# Side-chain changes in a minibinder against a Yersinia FaeA-like protein

The target was a FaeA-like family protein from Yersinia.

Target sequence: MKPKDQRKEEVMGILEEHCHALKEQFNESPPPVINWPKTRELADKAQLDIYTARLVLMKLVDENRVKMSETKVMNSLRWFIAYPTEK

Starting minibinder sequence: SEEAAVRKALRNLRWTIDDMLDDIQEEATADTLDPDREAQRIRREIERLQRIAARGGAVGDLRRAIAELHRRMADVGRRSNEIREAKKRAQQ

Computed backbone of the complex, before any changes:
């Protein structure tokens, strides 16, 4: 079983890797929301169930490190890194 | 306000249970029947609590119910994950 802080940082790292690749692909910041990673993709990479992944992602949102999409896109909420200079 | 915080918490739980249901129903096996039924019961309870929160008041009771929903949802998540892991082993 992974420590709580380790799980959060693993999810953050996975998201950062995805977001960096997307920024290179779309040459804009942020790219269209449809292309943001969805919860299931992050959960699979982090080896977490959906509920735990959602809790971790919401903690990161509360810490202003991650943005959550305003609505579901293709049946899932979408996640992206939060930029320090934007609100 | 405490009432706004409770309404936000319930909205977040609603989005979470909807994600879990989508995930469970995508697996769609006989093994997922029990977690599917429990997740649907949880969604109905969240909807009931949202109606109560819309009327205002009852913040203490709503917070207690939200905590219990978190426990129930964590259990469904674990059960669903065990089914997913068992499927992976059967395919090896």
């Amino acid at each position: 079983m992974k420590p709580k802080d380790q799980r959060k940082e693993e999810v953050m790292g996975i998201l950062e890797e995805h977001c960096h690749a997307l920024k290179e692909q779309f040459n804009e910041s942020p790219p269209p929301v449809i292309n943001w990673p969805k919860t299931r993709e992050l959960a699979d990479k982090a080896q977490l169930d959906i509920y735990t992944a959602r809790l971790v992602l919401m903690k990161l949102v509360d810490e202003n490190r991650v943005k959550m999409s305003e609505t579901k896109v293709m049946n899932s909420l979408r996640w992206f890194i939060a930029y320090p200079t934007e609100k | 306000s405490e009432e706004a915080a409770v309404r936000k918490a319930l909205r977040n739980l609603r989005w979470t249970i909807d994600d879990m249901l989508d995930d469970i129903q995508e697996e769609a096996t006989a093994d997922t029947l029990d977690p599917d039924r429990e997740a649907q019961r949880i969604r109905r309870e969240i909807e009931r609590l949202q109606r109560i929160a819309a009327r205002g008041g009852a913040v203490g009771d709503l917070r207690r119910a939200i905590a219990e929903l978190h426990r129930r949802m964590a259990d469904v998540g674990r059960r669903s994950n065990e089914i997913r892991e068992a499927k992976k082993r059967a395919q090896q």

All structures and binding outcomes were computed from models of the complex rather than measured.

## 1. Candidate T16S

In the starting design, the initial template, T16 of binder helix 1 rested against target Y51 and R54. In the presence of T16S, predicted binding was diminished. The complex could not be modelled reliably, although the lost methyl group may have supported packing.

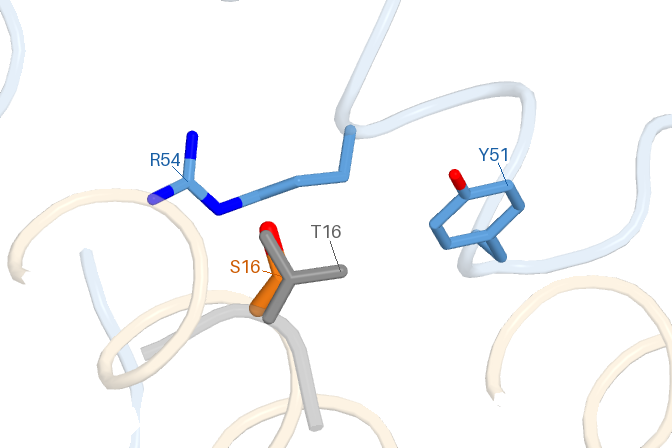
T16S beside target Y51 and R54, with the old side chain gray, the new one orange and target residues blue. Here and below, any dashes link polar atoms that lie close in one sampled model; the text follows the consensus of the predictions, so the two can differ.

## 2. Candidate D23T

D23T replaced a helix 1 aspartate that formed a salt bridge with target R40 and lay against I50. The computed outcome was negative for binding. Threonine only grazed both residues, and binder H70 lost a backbone hydrogen bond to target Y51. Removing the charge opposite R40 probably contributed.

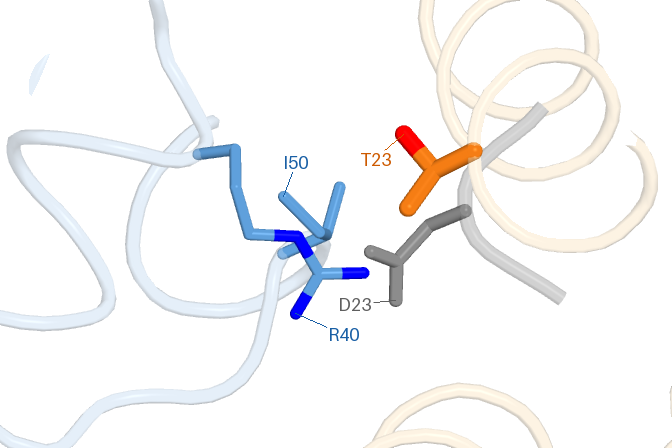
D23T beside target R40 and I50.

## 3. Candidate D19Y, H70Y

D19Y replaced the salt-bridge partner of target R54, and H70Y a helix 3 histidine hydrogen-bonded to target Y51. This candidate was predicted to associate far less readily than the template. No dependable binding geometry emerged. Either tyrosine might have disrupted a closely fitted polar contact.

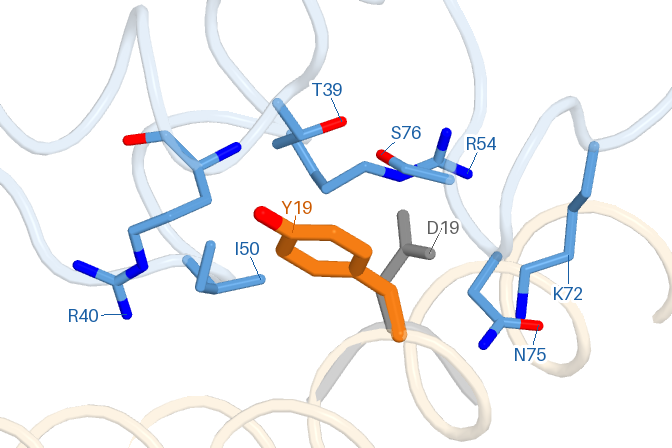
D19Y, overlaid on the template's pose, near target T39, R54 and S76.

## 4. Candidate G77R

G77R put a long, charged side chain on helix 3, where glycine had only brushed target D49. The change greatly weakened the modelled interaction. Despite the prospect of a salt bridge, the binder's placement became uncertain, suggesting too little room for arginine.

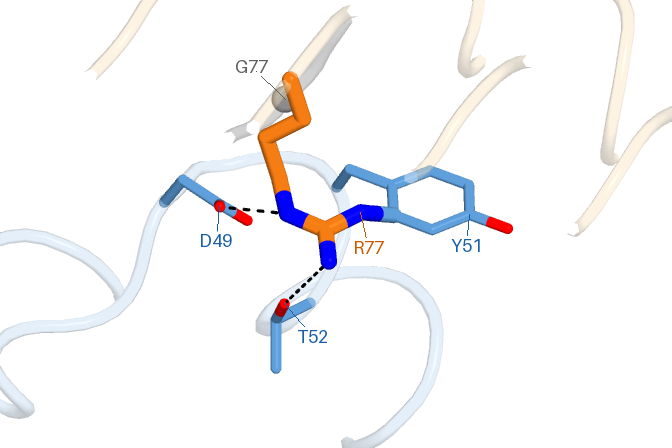
G77R beside target D49, Y51 and T52.

## 5. Candidate D19E

D19E lengthened the binder acid paired with target R54 by one methylene group. This candidate outperformed the template in predicted binding and replaced it. E19 kept the salt bridge and added hydrogen bonds to target T39 and the L77 backbone. The extra reach apparently brought the same charged group to more partners.

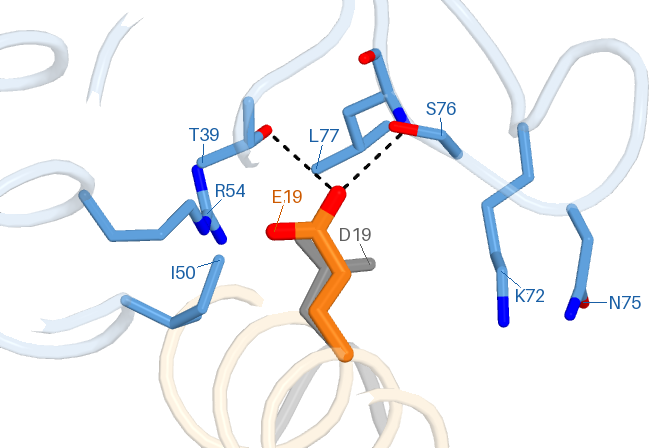
D19E among target residues including T39, R54 and L77.

## 6. Candidate M20A, A74Q

M20A shortened a helix 1 methionine lying against target I50 and Y51, while A74Q enlarged a helix 3 alanine that also met Y51. With both present, predicted binding fell sharply. The complex was poorly defined; lost hydrophobic contact, crowding of Y51 or both could have been responsible.

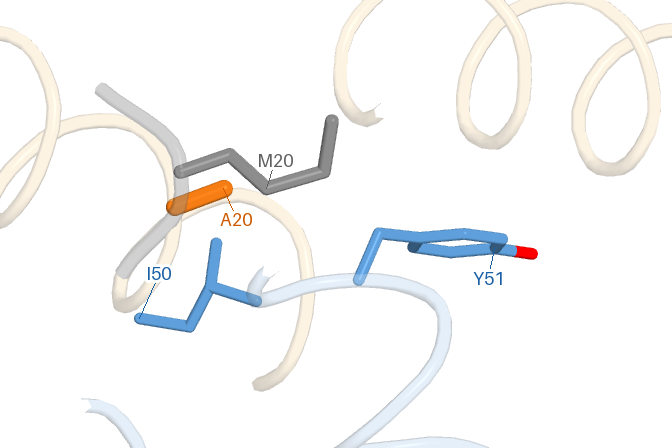
M20A beside target I50 and Y51.

## 7. Candidate W15D, E27R

On helix 1, W15D removed a tryptophan resting on target M68 and L77, and E27R reversed the charge of a residue without lasting target contact. The computed outcome was positive for binding, and both changes entered the template. D15 only skimmed target R54 and R27 found no regular partner, although binder N81 gained a hydrogen bond to target R40. These contacts did not readily explain the gain, and neither change was tested alone.

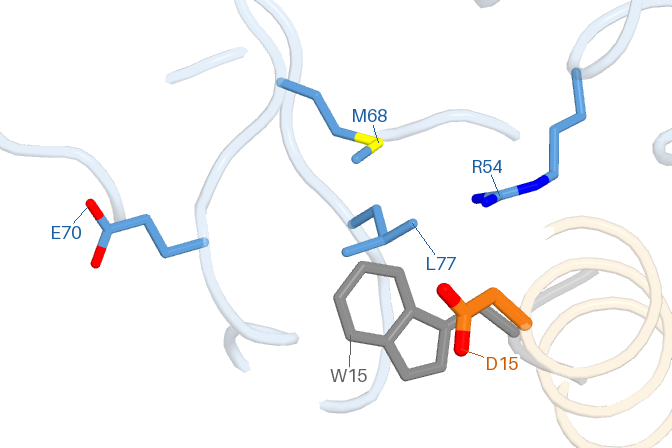
W15D near target R54, M68, E70 and L77.

## 8. Candidate E19Q, M20Q, G77A

E19Q neutralized the acid bonded to target T39, S76 and R54. M20Q placed a polar group at the contact with target I50 and Y51, and G77A added a methyl group near target D49. The candidate was expected to associate much less readily than the template. It had no reliable docked arrangement, so the effects of charge, polarity and crowding could not be separated.

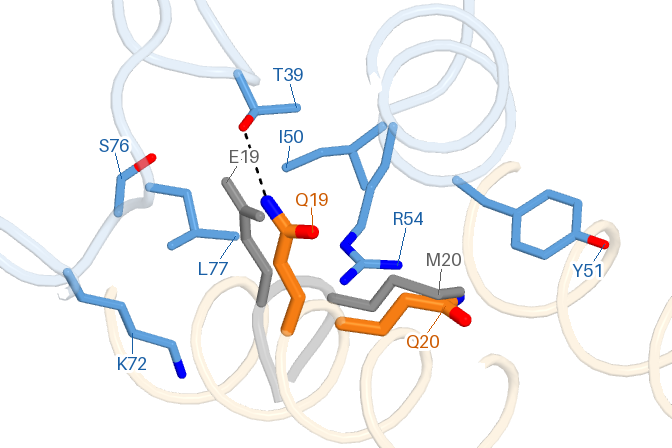
E19Q and M20Q near target T39, I50, Y51, R54 and S76.

## 9. Candidate D23T

D23T was repeated on the template carrying W15D, D19E and E27R, where D23 still paired with target R40 and touched I50. The change weakened the predicted interaction. T23 lay against R40 without a salt bridge, binder N81 lost its hydrogen bond to R40, and binder E19 lost its packing against target T39. Target K72 exchanged binder D22 for D15 and D18 as salt-bridge partners, which apparently did not compensate.

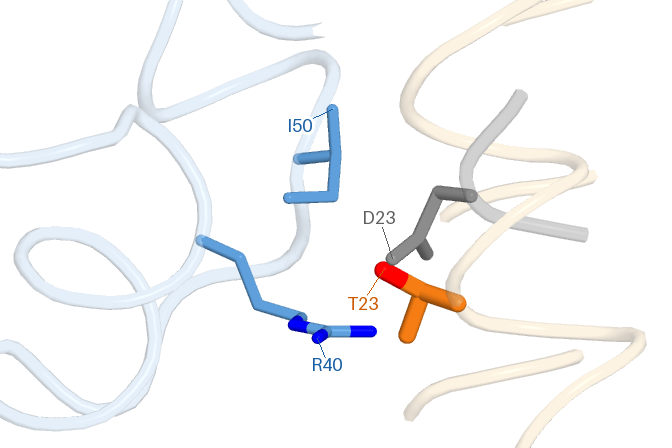
D23T beside target R40 and I50.

## 10. Candidate D18E, D23T

D18E extended a helix 1 acid in marginal contact with target K72, while D23T again replaced the aspartate facing target R40 and I50. The pair fell far short of the template in predicted binding and gave no trustworthy complex. Because D23T alone had cost less, D18E probably added to the loss, for reasons the contacts did not reveal.

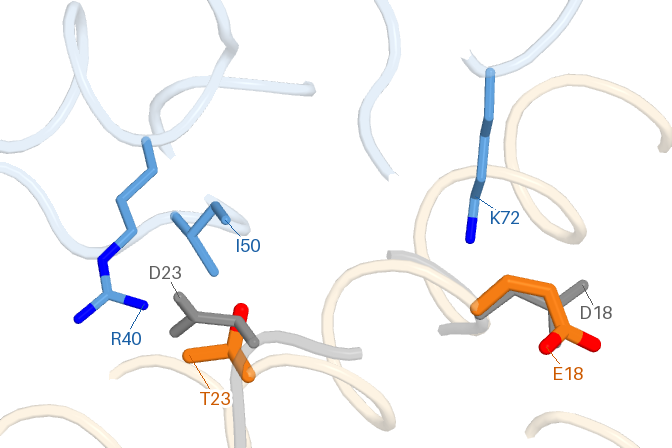
D23T and D18E near target R40, I50 and K72.

## 11. Candidate D15Q, M73W, R84H

D15Q altered a residue that scarcely reached target R54, and M73W enlarged a helix 3 contact with target Y51. R84H removed an arginine that paired with target D44 but lay against the like-charged R40. In the presence of all three, predicted binding was greatly diminished. The binding mode was unresolved; crowding by tryptophan and loss of the salt bridge were both plausible causes.

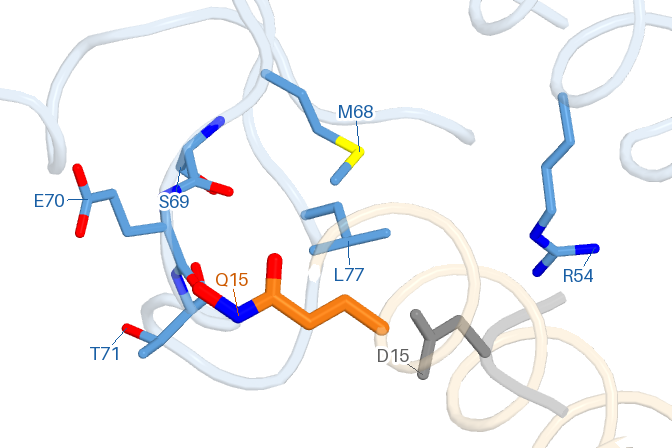
D15Q near target R54, M68, E70 and L77.

## 12. Candidate D23T, A30P, N81F

D23T, at the contact with target R40 and I50, was combined with A30P, at a helix 2 position lacking stable target contact, and N81F, which replaced a helix 3 asparagine hydrogen-bonded to R40 and touching target D49. The computed outcome was positive for binding, and all three changes were carried forward.

F81 lay across target Q47, L48 and D49, while T23 hydrogen-bonded to R40 and met I50. Binder N12 gained a backbone hydrogen bond to target R54, binder D15 reached target L77, and binder D18 replaced D22 opposite target K72. Binder E19 lost its packing against target T39, but binder R84 no longer sat close to R40. Aromatic packing and reduced repulsion may have offset the lost aspartate, although no single change could be credited.

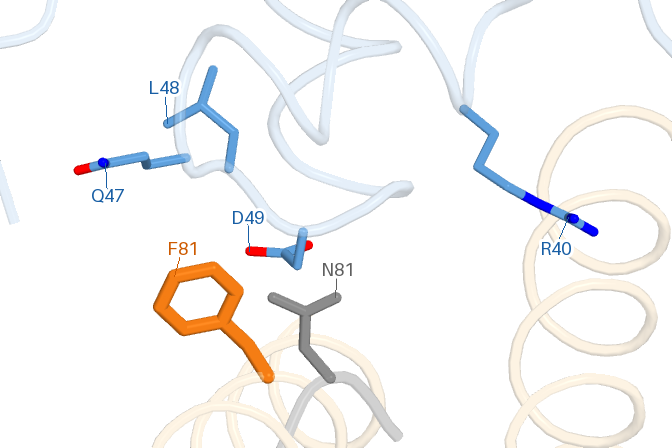
N81F beside target R40, Q47, L48 and D49.

## 13. Candidate R78Y, F81S

R78Y replaced a helix 3 arginine that grazed target D49, and F81S removed the ring covering target Q47, L48 and D49. The candidate was predicted to associate far less readily than the template. Y78 made no persistent contact, S81 hardly reached D49, and binder R27 lost its packing against target R40. This was consistent with a need for bulk at position 81, though R78Y may have contributed.

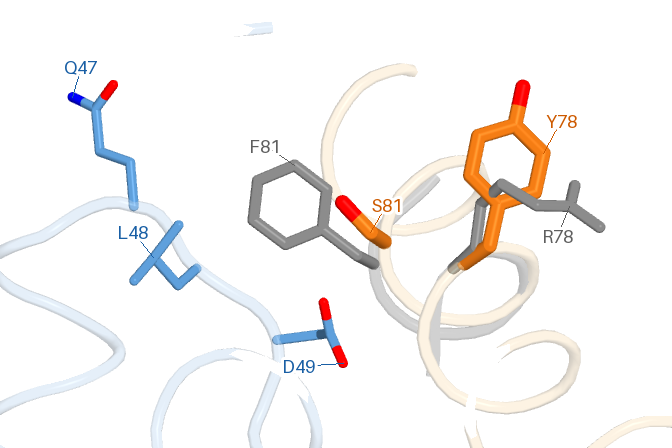
F81S and R78Y beside target Q47, L48 and D49.

## 14. Candidate D15N, E19M

D15N neutralized the residue resting on target L77, and E19M replaced the glutamate hydrogen-bonded to target T39, S76 and the L77 backbone. Together they severely weakened the modelled interaction. The binder could not be placed with confidence. Methionine's inability to reproduce those hydrogen bonds was a likely factor.

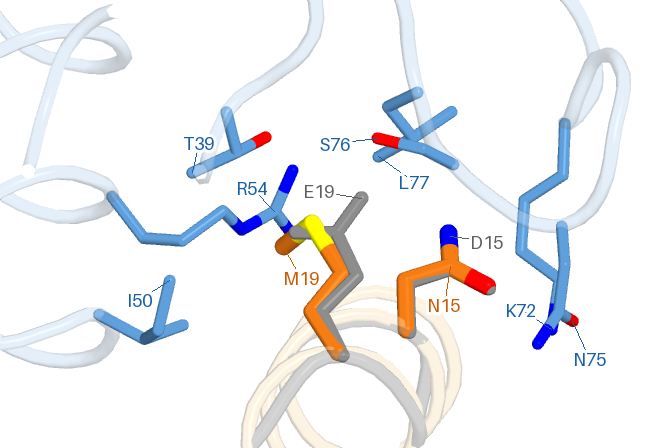
E19M and D15N, overlaid on the template's pose, near target T39, R54, S76 and L77.

## 15. Candidate E19D, T23Y, F81L

E19D shortened the acid reaching target T39, S76 and L77, and T23Y enlarged the residue facing target R40 and I50. F81L replaced the ring on the target's Q47–D49 loop. The candidate greatly underperformed the template in predicted binding, with no settled orientation. Shorter reach, crowding and a smaller packing surface were all possible causes.

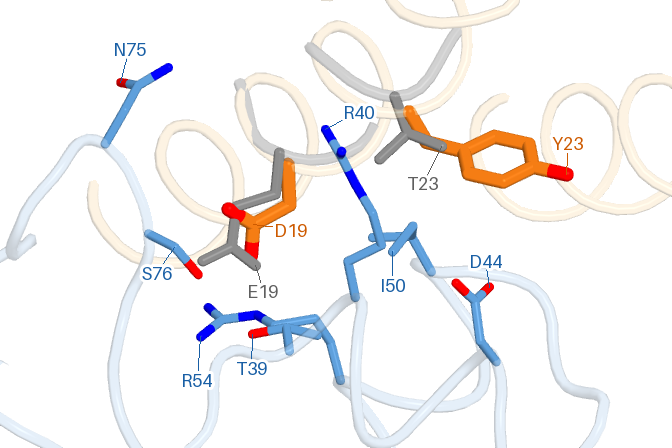
E19D and T23Y, overlaid on the template's pose, near target T39, R40, I50 and S76.

## 16. Candidate E19I, F81M

E19I put a branched hydrocarbon at the hydrogen-bonding site formed by target T39, S76 and L77, while F81M exchanged the ring on target Q47–D49 for a flexible chain. With both present, predicted binding dropped steeply. No credible complex resulted, perhaps because isoleucine left polar partners unsatisfied or methionine covered the loop less well.

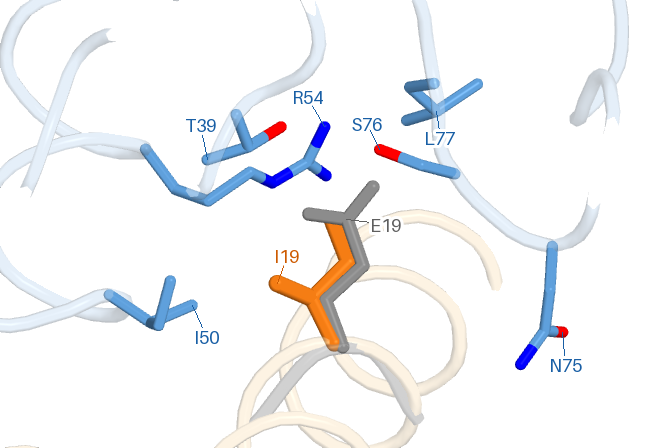
E19I, overlaid on the template's pose, near target T39, R54, S76 and L77.

## 17. Candidate A74P

A74P introduced proline into helix 3, where alanine rested against target Y51. The computed outcome was strongly negative for binding. P74 still met Y51, but binder T16 lost its hydrogen bond to target R54. Target R40 lost its salt bridge with binder D22 and its packing with R27, and again lay against the like-charged binder R84. Binder D15 gained a salt bridge to target K72. Proline, lacking a backbone amide hydrogen, probably distorted the helix and shifted the interface.

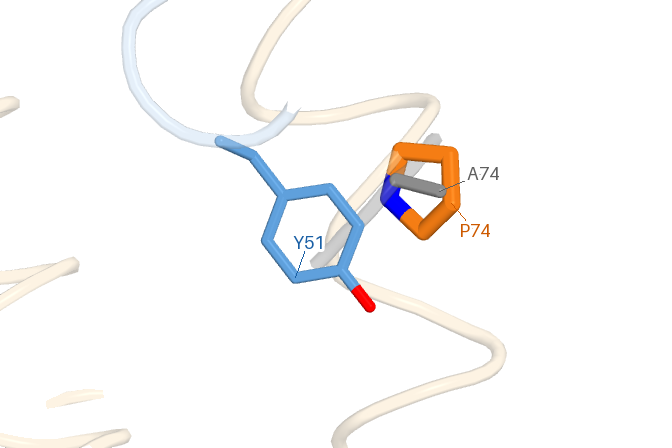
A74P beside target Y51.

## The resulting design and the target's preferences

Candidate 12 was the best design overall. It carried W15D, D19E, D23T, E27R, A30P and N81F, had a confidently modelled interface and was predicted to bind far better than the starting design.

Final sequence: SEEAAVRKALRNLRDTIDEMLDTIQERATPDTLDPDREAQRIRREIERLQRIAARGGAVGDLRRAIAELHRRMADVGRRSFEIREAKKRAQQ

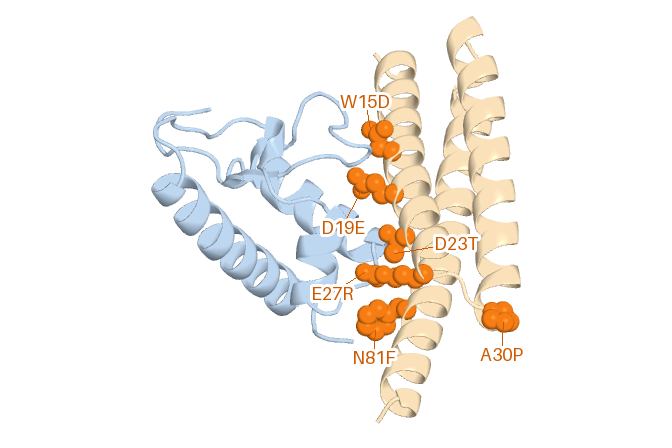
The final complex, with the target pale blue, the binder pale orange and side chains that differ from the start as orange spheres.

The predictions favored an interface carried by helices 1 and 3. Binder T16, M20, M73 and A74 surrounded target Y51, with H70 hydrogen-bonding to it and M20 also covering target I50. Glutamate was the preferred residue at binder position 19, where it reached target T39, S76 and the L77 backbone; D19E was the only improvement made by a single change. Phenylalanine at position 81 appeared to suit the target's Q47–D49 loop, although this position was only changed alongside others.

Around this core, the favored design met the target's basic residues with acidic and polar side chains: binder D18 faced K72, binder N12 and T16 faced R54, and binder D22, T23 and E26 faced R40. Binder R27 paired with target D44. At position 23, aspartate was preferred in direct comparisons, and threonine was retained only with A30P and N81F. Tryptophan at position 15 was dispensable, at least alongside E27R.

The predictions argued against serine at binder position 16, proline at 74 and arginine at 77. On the less direct evidence of combined changes, they also disfavored removing the acid at 19, placing a small or polar residue at 20, adding larger aromatic residues at 23, 70 or 73, and giving up the ring at 81.